Side-chain replacements in a minibinder against an archaeal ACT domain-containing protein

The starting design was a helical minibinder of 76 residues, modelled with its second and third helices lying against a helix and a neighbouring strand of an archaeal ACT domain-containing protein.

Target sequence: MKQVTVIVADEVGKLADVSFILGKSKINIDSISVGKVGDKSIINLMVKNEERASSVLEANGYQCLKSDVLVVRLFNQPGELAKLTKLLSDNKVSVESATVVTQGPKYSLYSMKVDKHSKAEKVLGNYLRIED

Starting design: GNKSLAEQFDEAFKNFKDEEGLRKASEVEKAVAERIKKDGFTKEEEENISYNTLKIIKAKYDPEARKEFKEKLKAQ

This is the structural model for those sequences.
């Protein structure tokens, strides 16, 4: 199972469209978590074929992040990103890149590439939660 | 299956505690049902669409229901 993260406008119609697109394409969703950052809904999908799921959604205009990146929701407070990168460094995980995907008043969503993805997932724990 | 989309929603959301969330979930369900009716999908296609609609709605609007939903799926 691989994770795909979908960023959509936090609107009833967009959620219905995502639901329709995935169901029509017979994409089986093993598990889902949903969070919010600003005016966006952040949907983490666990699927067998991440390339197929992301391709279908992207073809319909939705932004997707695949399992080659870590998706992290951080408080908009000074030093939060530095705390996270130090935690990884202390566990011998290097951050290769970090990009702000979307910003909200309380949280921002980051896309991060690291050298040791599986180790980073174990180290980060609750930093990977997108739901409240 | 034999269940209508409305019956599947009623069963899945029986203990929904968030009234605004339930209202929004109902709007999503209605939009999907109208599109299925308009476009005339096969029963298999309708079932796939309905199933993913329920999973996404439950995940969005009812965090407690995620546990119950997984348990029901395991029992089937």

On the binder's second helix, Lys24, Val28 and Val32 covered target Val12 and Ala16, while Arg35 formed a salt bridge with target Asp17. Binder Phe41, in the connecting loop, and Ile49, on the third helix, met target Phe20 and Lys24. Also on the third helix, Glu44 paired with target Lys26, Asn52 and Lys55 hydrogen-bonded to the target backbone, and Ile56 lay in a hydrophobic patch that included target Leu15, Ile29 and Ile32.

Each candidate was made from the best design so far, termed the parent sequence. All structures and binding changes were computed, and none was confirmed by measurement.

1. The predicted effect of R35E on target engagement was a large reduction. Binder Arg35 had paired with target Asp17 and rested on target Phe20, whereas the variant could not be placed reliably. Glutamate probably turned an attraction into repulsion between two acids. The starting design was retained.

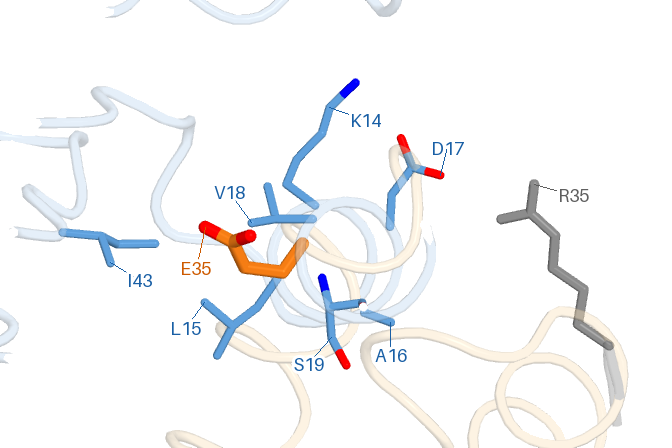
R35E overlaid on the parent pose near target Ala16 and Asp17, with the old side chain gray, the new one orange and target residues blue. Only one of the repeated predictions is pictured each time, with dashes for its possible hydrogen bonds; some don't hold up in repeat predictions, and the text doesn't count them.

2. For the A31L variant, the interface was predicted to bind better. Alanine on the second helix had only grazed target Ala16, while leucine packed against both target Val12 and Ala16, plausibly filling space over this nonpolar patch. Elsewhere, binder Tyr51 and Phe69 gained contacts and binder Tyr61 lost one. This candidate became the parent sequence.

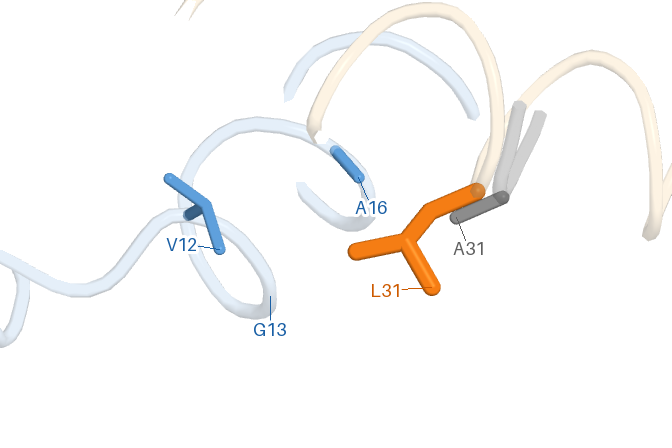
A31L beside target Val12, Gly13 and Ala16.

3. The E44R and E45D replacements severely compromised predicted affinity. Binder Glu44 lost its salt bridge to target Lys26, neither new side chain held a contact, and the binder shifted, drawing its Leu31 off target Val12. A positive charge near the lysine may have contributed, but the two replacements could not be separated. Both were discarded.

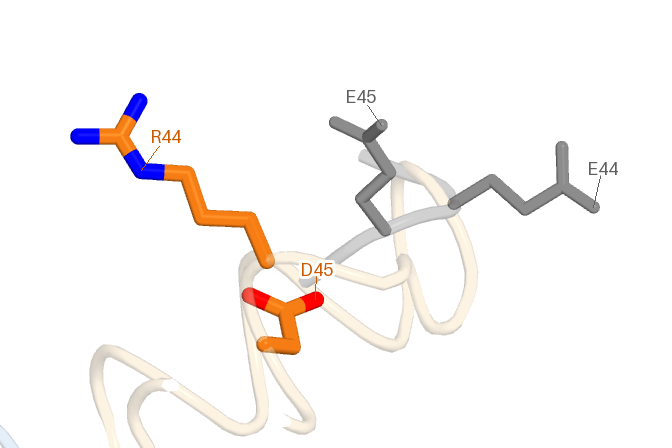
E44R and E45D, with the parent overlaid on the new pose and no target residue near enough to draw.

4. With Y61F, modelled engagement was comparable to that of the parent sequence, which was kept. Tyrosine had brushed target Val12 and Leu15, and phenylalanine settled against the latter. The hydroxyl group therefore seemed dispensable in this background.

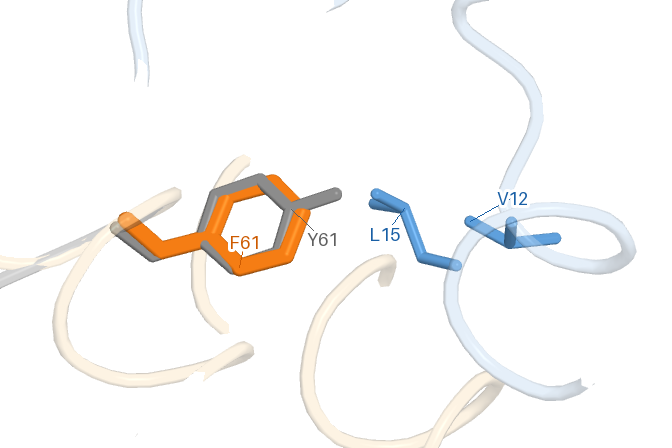
Y61F beside target Val12 and Leu15.

5. The variant carrying D39N and E44D was predicted to bind about as well as the parent sequence and was not adopted. Binder Asn39 lacked the aspartate's marginal contact with target Phe20, and the shorter acid at position 44 no longer paired with target Lys26. That salt bridge apparently contributed little.

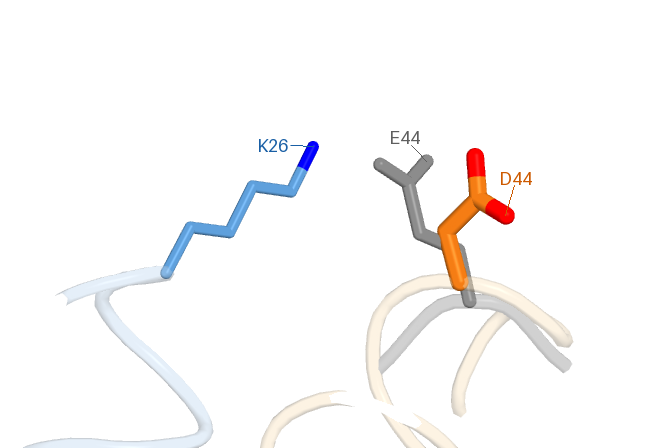
E44D near target Lys26.

6. The D10E and R66K replacements left predicted affinity essentially unchanged, and neither was kept. Binder position 10, on the first helix, held no target contact in either form, and Lys66 gave up only the arginine's glancing approach to target Glu131 and Asp132. Both preserved charge, which may explain the tolerance.

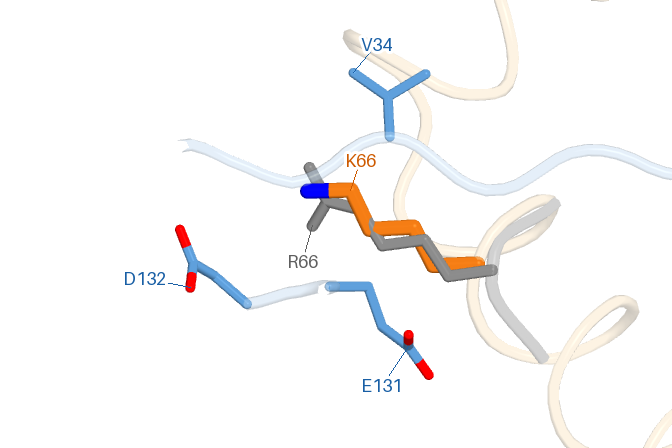
R66K near target Val34, Glu131 and Asp132.

7. The computed effect of N48D on engagement was negligible, so the parent sequence stood. Asparagine had lain against target Gly23 and Lys26, and aspartate formed a salt bridge with that lysine. The cost of stripping water from both charges may have offset their attraction.

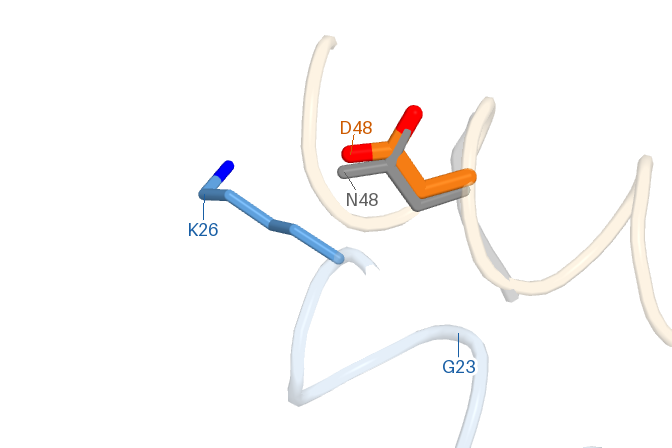
N48D beside target Gly23 and Lys26.

8. For the F69N and K72R variant, predicted binding was far worse, and no dependable pose emerged. On the binder's fourth helix, Phe69 had covered target Ser31, Ile32, Ser33, Asn44 and Met46, while Lys72 had hydrogen-bonded to the backbone of target Asp30. Loss of the broad aromatic surface was a plausible cause, although it was not tested alone. The pair was dropped.

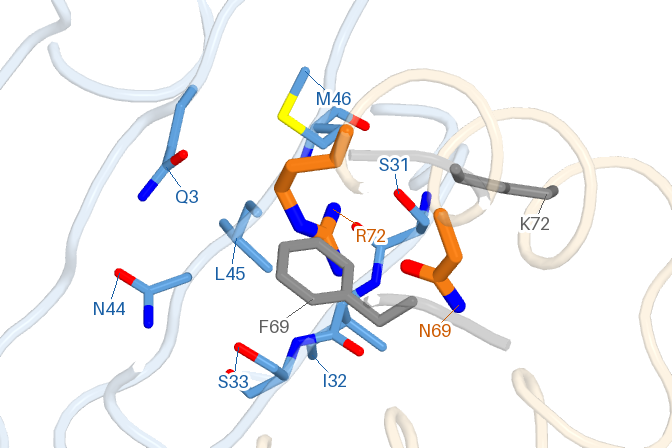
F69N and K72R overlaid on the parent pose near target Ser31, Ser33 and Met46.

9. The E27F replacement lowered predicted affinity and was rejected. Both side chains touched target Val12, so the ring found no new partner. Binder Asn52 lost its hydrogen bond and packing with target Leu22, and binder Lys72 left target Ser31, but the local contacts did not explain the decline.

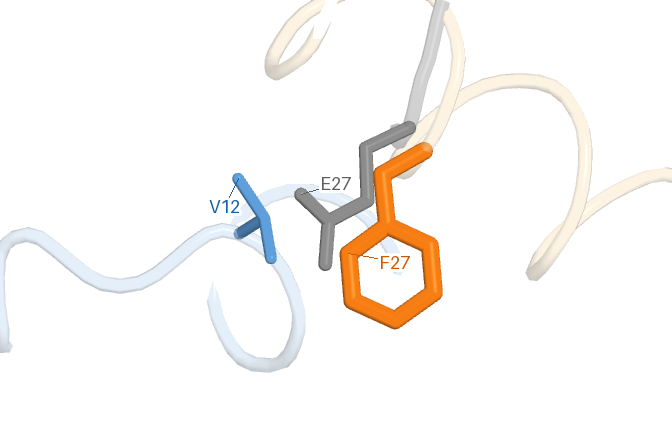
E27F beside target Val12.

10. With R35T and K70R, modelled engagement fell far below that of the parent sequence, which was retained. Binder Arg35 and Lys70 had formed salt bridges with target Asp17 and Glu131, respectively, and the variant's placement was uncertain. Since K70R preserved charge and R35E alone had been damaging, the loss of Arg35 was the likelier cause.

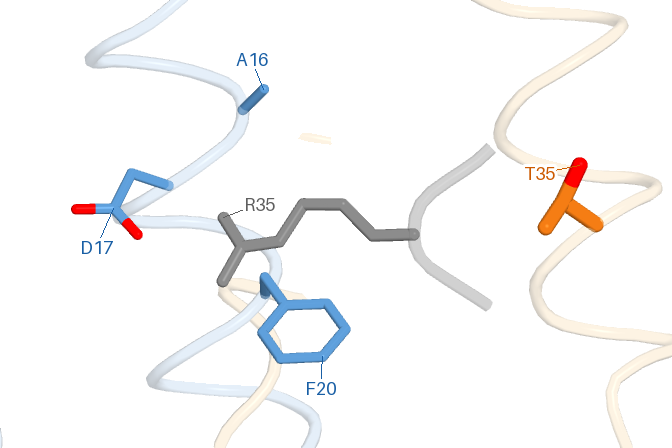
R35T overlaid on the parent pose near target Ala16, Asp17 and Phe20.

11. The N48Y and K72H variant showed no clear difference in predicted binding and was set aside. Tyrosine extended the contacts with target Gly23 and Lys26 to Ile27 and Asn28. Histidine stayed on target Ser31 and reached target Met46, but lacked the lysine's hydrogen bond to target Asp30. Gains and losses across the interface may have cancelled.

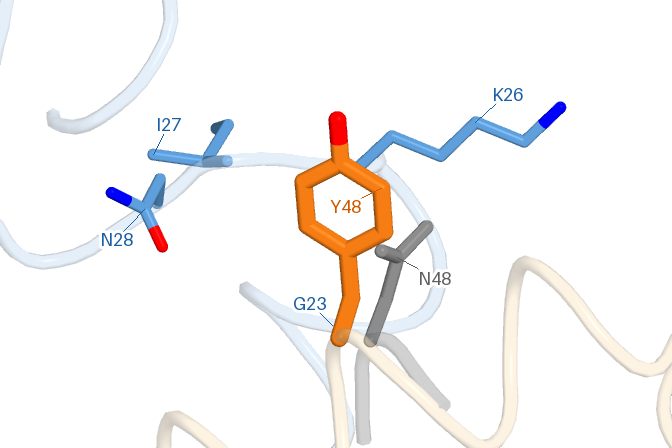
N48Y beside target Gly23, Lys26, Ile27 and Asn28.

12. The F41V and A59M replacements boosted predicted affinity. In the binder's loop, the smaller valine kept target Phe20 but released target Lys24, while methionine, like the alanine before it, met target Ile32. Binder Ile36 and Asp39 now lay against target Phe20, and binder Glu45 against target Lys24, although binder Leu31, Tyr51 and Asn52 lost contacts. A slimmer loop may have seated more closely, or methionine may have buried more nonpolar surface, but neither was tested alone. Both entered the parent sequence.

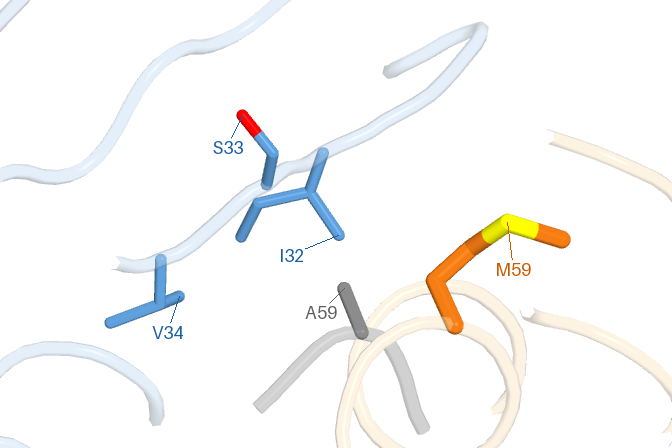
A59M beside target Ile32, Ser33 and Val34.

13. The effect of R66K alone on predicted engagement was minimal, and arginine was kept. In the new parent sequence, binder Arg66 formed a salt bridge with target Glu131 and a hydrogen bond to the backbone of target Asp132. Lysine reproduced both, suggesting that either long, positive side chain would serve.

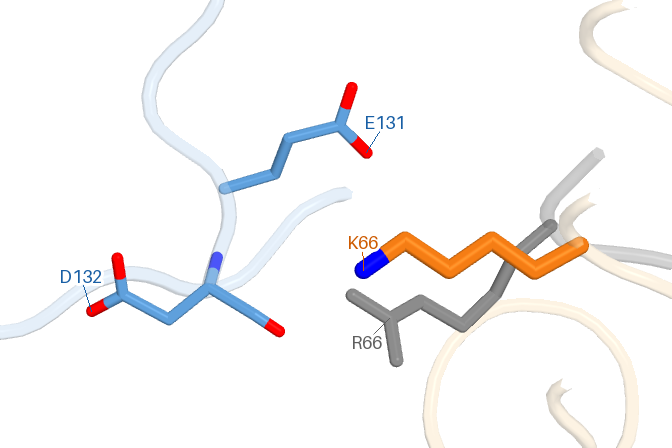
R66K beside target Glu131 and Asp132.

14. For the E45T variant, the interface was predicted to bind far worse, and the replacement was discarded. Binder Glu45 had rested against target Lys24, whereas threonine yielded no trustworthy pose. Lost reach, lost charge or threonine's poorer fit in a helix could each have been responsible.

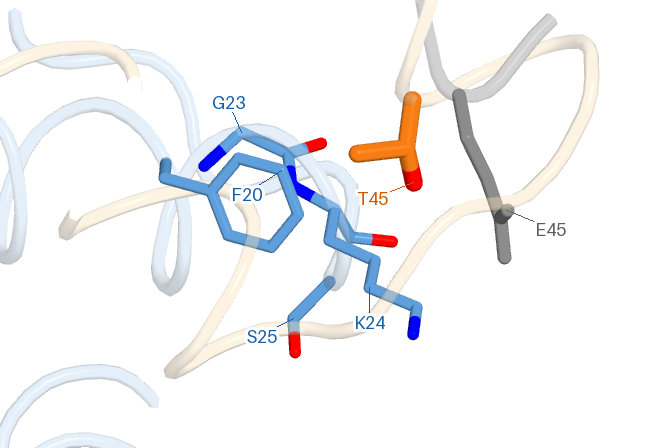
E45T overlaid on the parent pose near target Phe20, Gly23 and Lys24.

15. The E45D replacement sharply compromised predicted affinity and was also discarded. Aspartate retained the charge of the glutamate that had met target Lys24, yet the complex could not be modelled with confidence. Charge alone thus seemed insufficient, pointing to glutamate's length or helical preference. The same replacement may have contributed to the outcome of candidate 3.

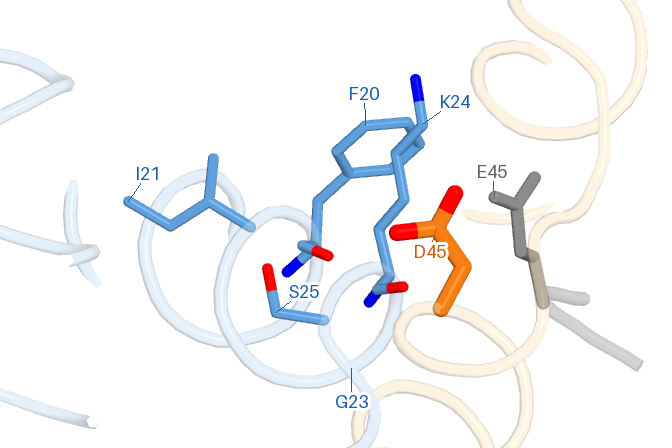
E45D overlaid on the parent pose near target Phe20, Gly23 and Lys24.

16. With V28M and L73A, computed engagement remained comparable, and the parent sequence stood. Methionine covered target Val12, Leu15 and Ala16 as valine had, while alanine gave up the leucine's contact with target Arg129. The first site appeared to accept a longer nonpolar side chain, and the second seemed peripheral.

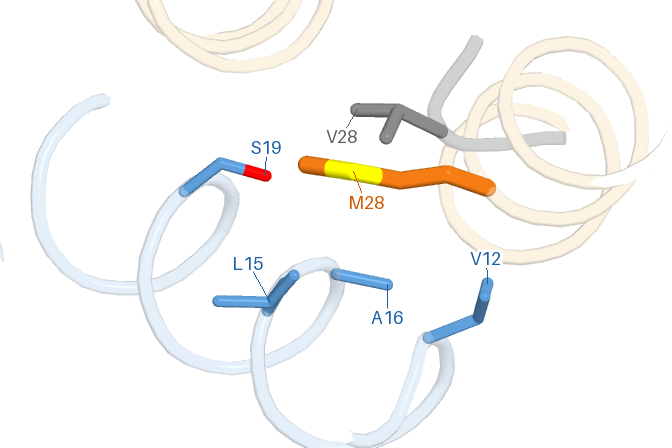
V28M beside target Val12, Leu15, Ala16 and Ser19.

17. The K74Y variant was expected to bind much like the parent sequence and was not carried forward. Neither side chain held a lasting target contact, which probably explained the indifference to so large a chemical change. Elsewhere, binder Val41 reached target Lys24 without evident benefit.

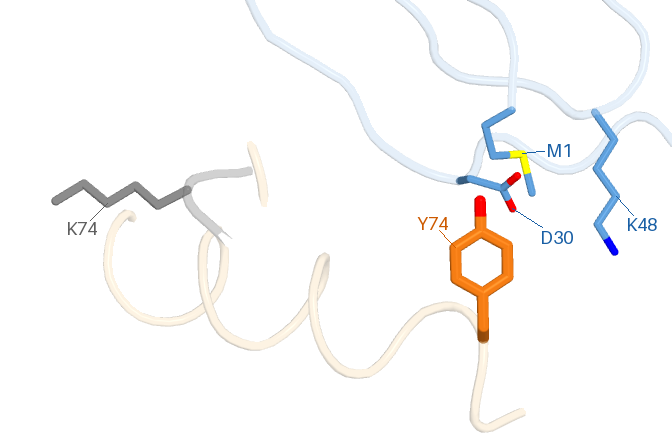
K74Y near target Met1, Asp30 and Lys48, with the parent overlaid on the new pose.

18. The I49F and R66M replacements greatly weakened predicted affinity and left no reliable pose. Binder Ile49 had fitted against target Phe20, Gly23 and Lys24, where a rigid ring may have been too bulky. Methionine also could not reproduce the arginine's salt bridge with target Glu131. Either change could have been responsible, and neither was kept.

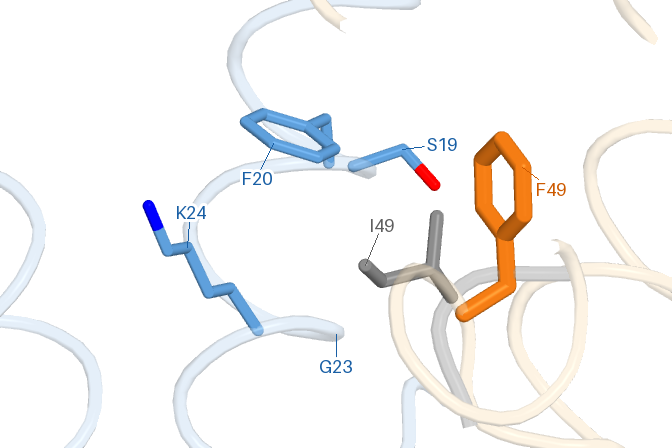
I49F overlaid on the parent pose near target Ser19, Phe20, Gly23 and Lys24.

The best design overall was candidate 12, which carried A31L, F41V and A59M. It had a confidently modelled interface and was predicted to bind better than the starting design.

Final design: GNKSLAEQFDEAFKNFKDEEGLRKASEVEKLVAERIKKDGVTKEEEENISYNTLKIIKMKYDPEARKEFKEKLKAQ

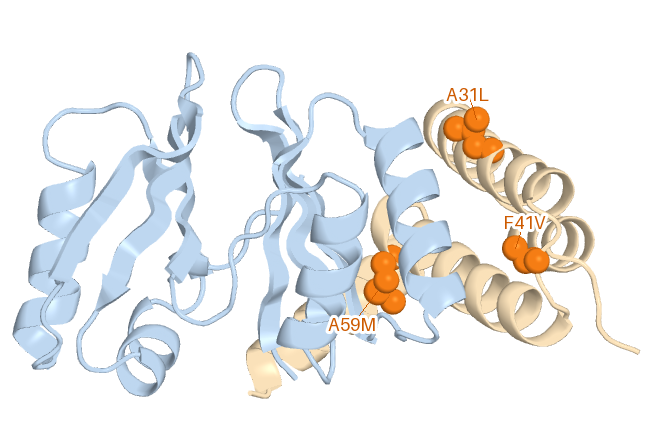
The final complex, with the target pale blue, the binder pale orange and side chains that differ from the start as orange spheres.

Taken together, the predictions favored nonpolar coverage of target Val12, Leu15 and Ala16, with leucine at binder position 31 and valine or methionine at 28. They also favored binder Val41 and Met59 as a pair, facing target Phe20 and Ile32. The clearest requirements were two long, charged binder residues: Arg35 beside target Asp17, and Glu45 against target Lys24. Binder Ile49, Phe69 and a positive residue at 66 seemed worth preserving, although the evidence for their importance came from paired replacements. Binder Asn52 and Lys55 supplied hydrogen bonds to the target backbone and Ile56 supplied hydrophobic packing, but these were never varied.

The predictions disfavored an acid at binder position 35, shorter side chains at 45 even with the charge preserved, and phenylalanine at 27 and possibly 49. Adding or removing a salt bridge to target Lys26 made little computed difference, so a new contact was not in itself a sign of stronger predicted binding.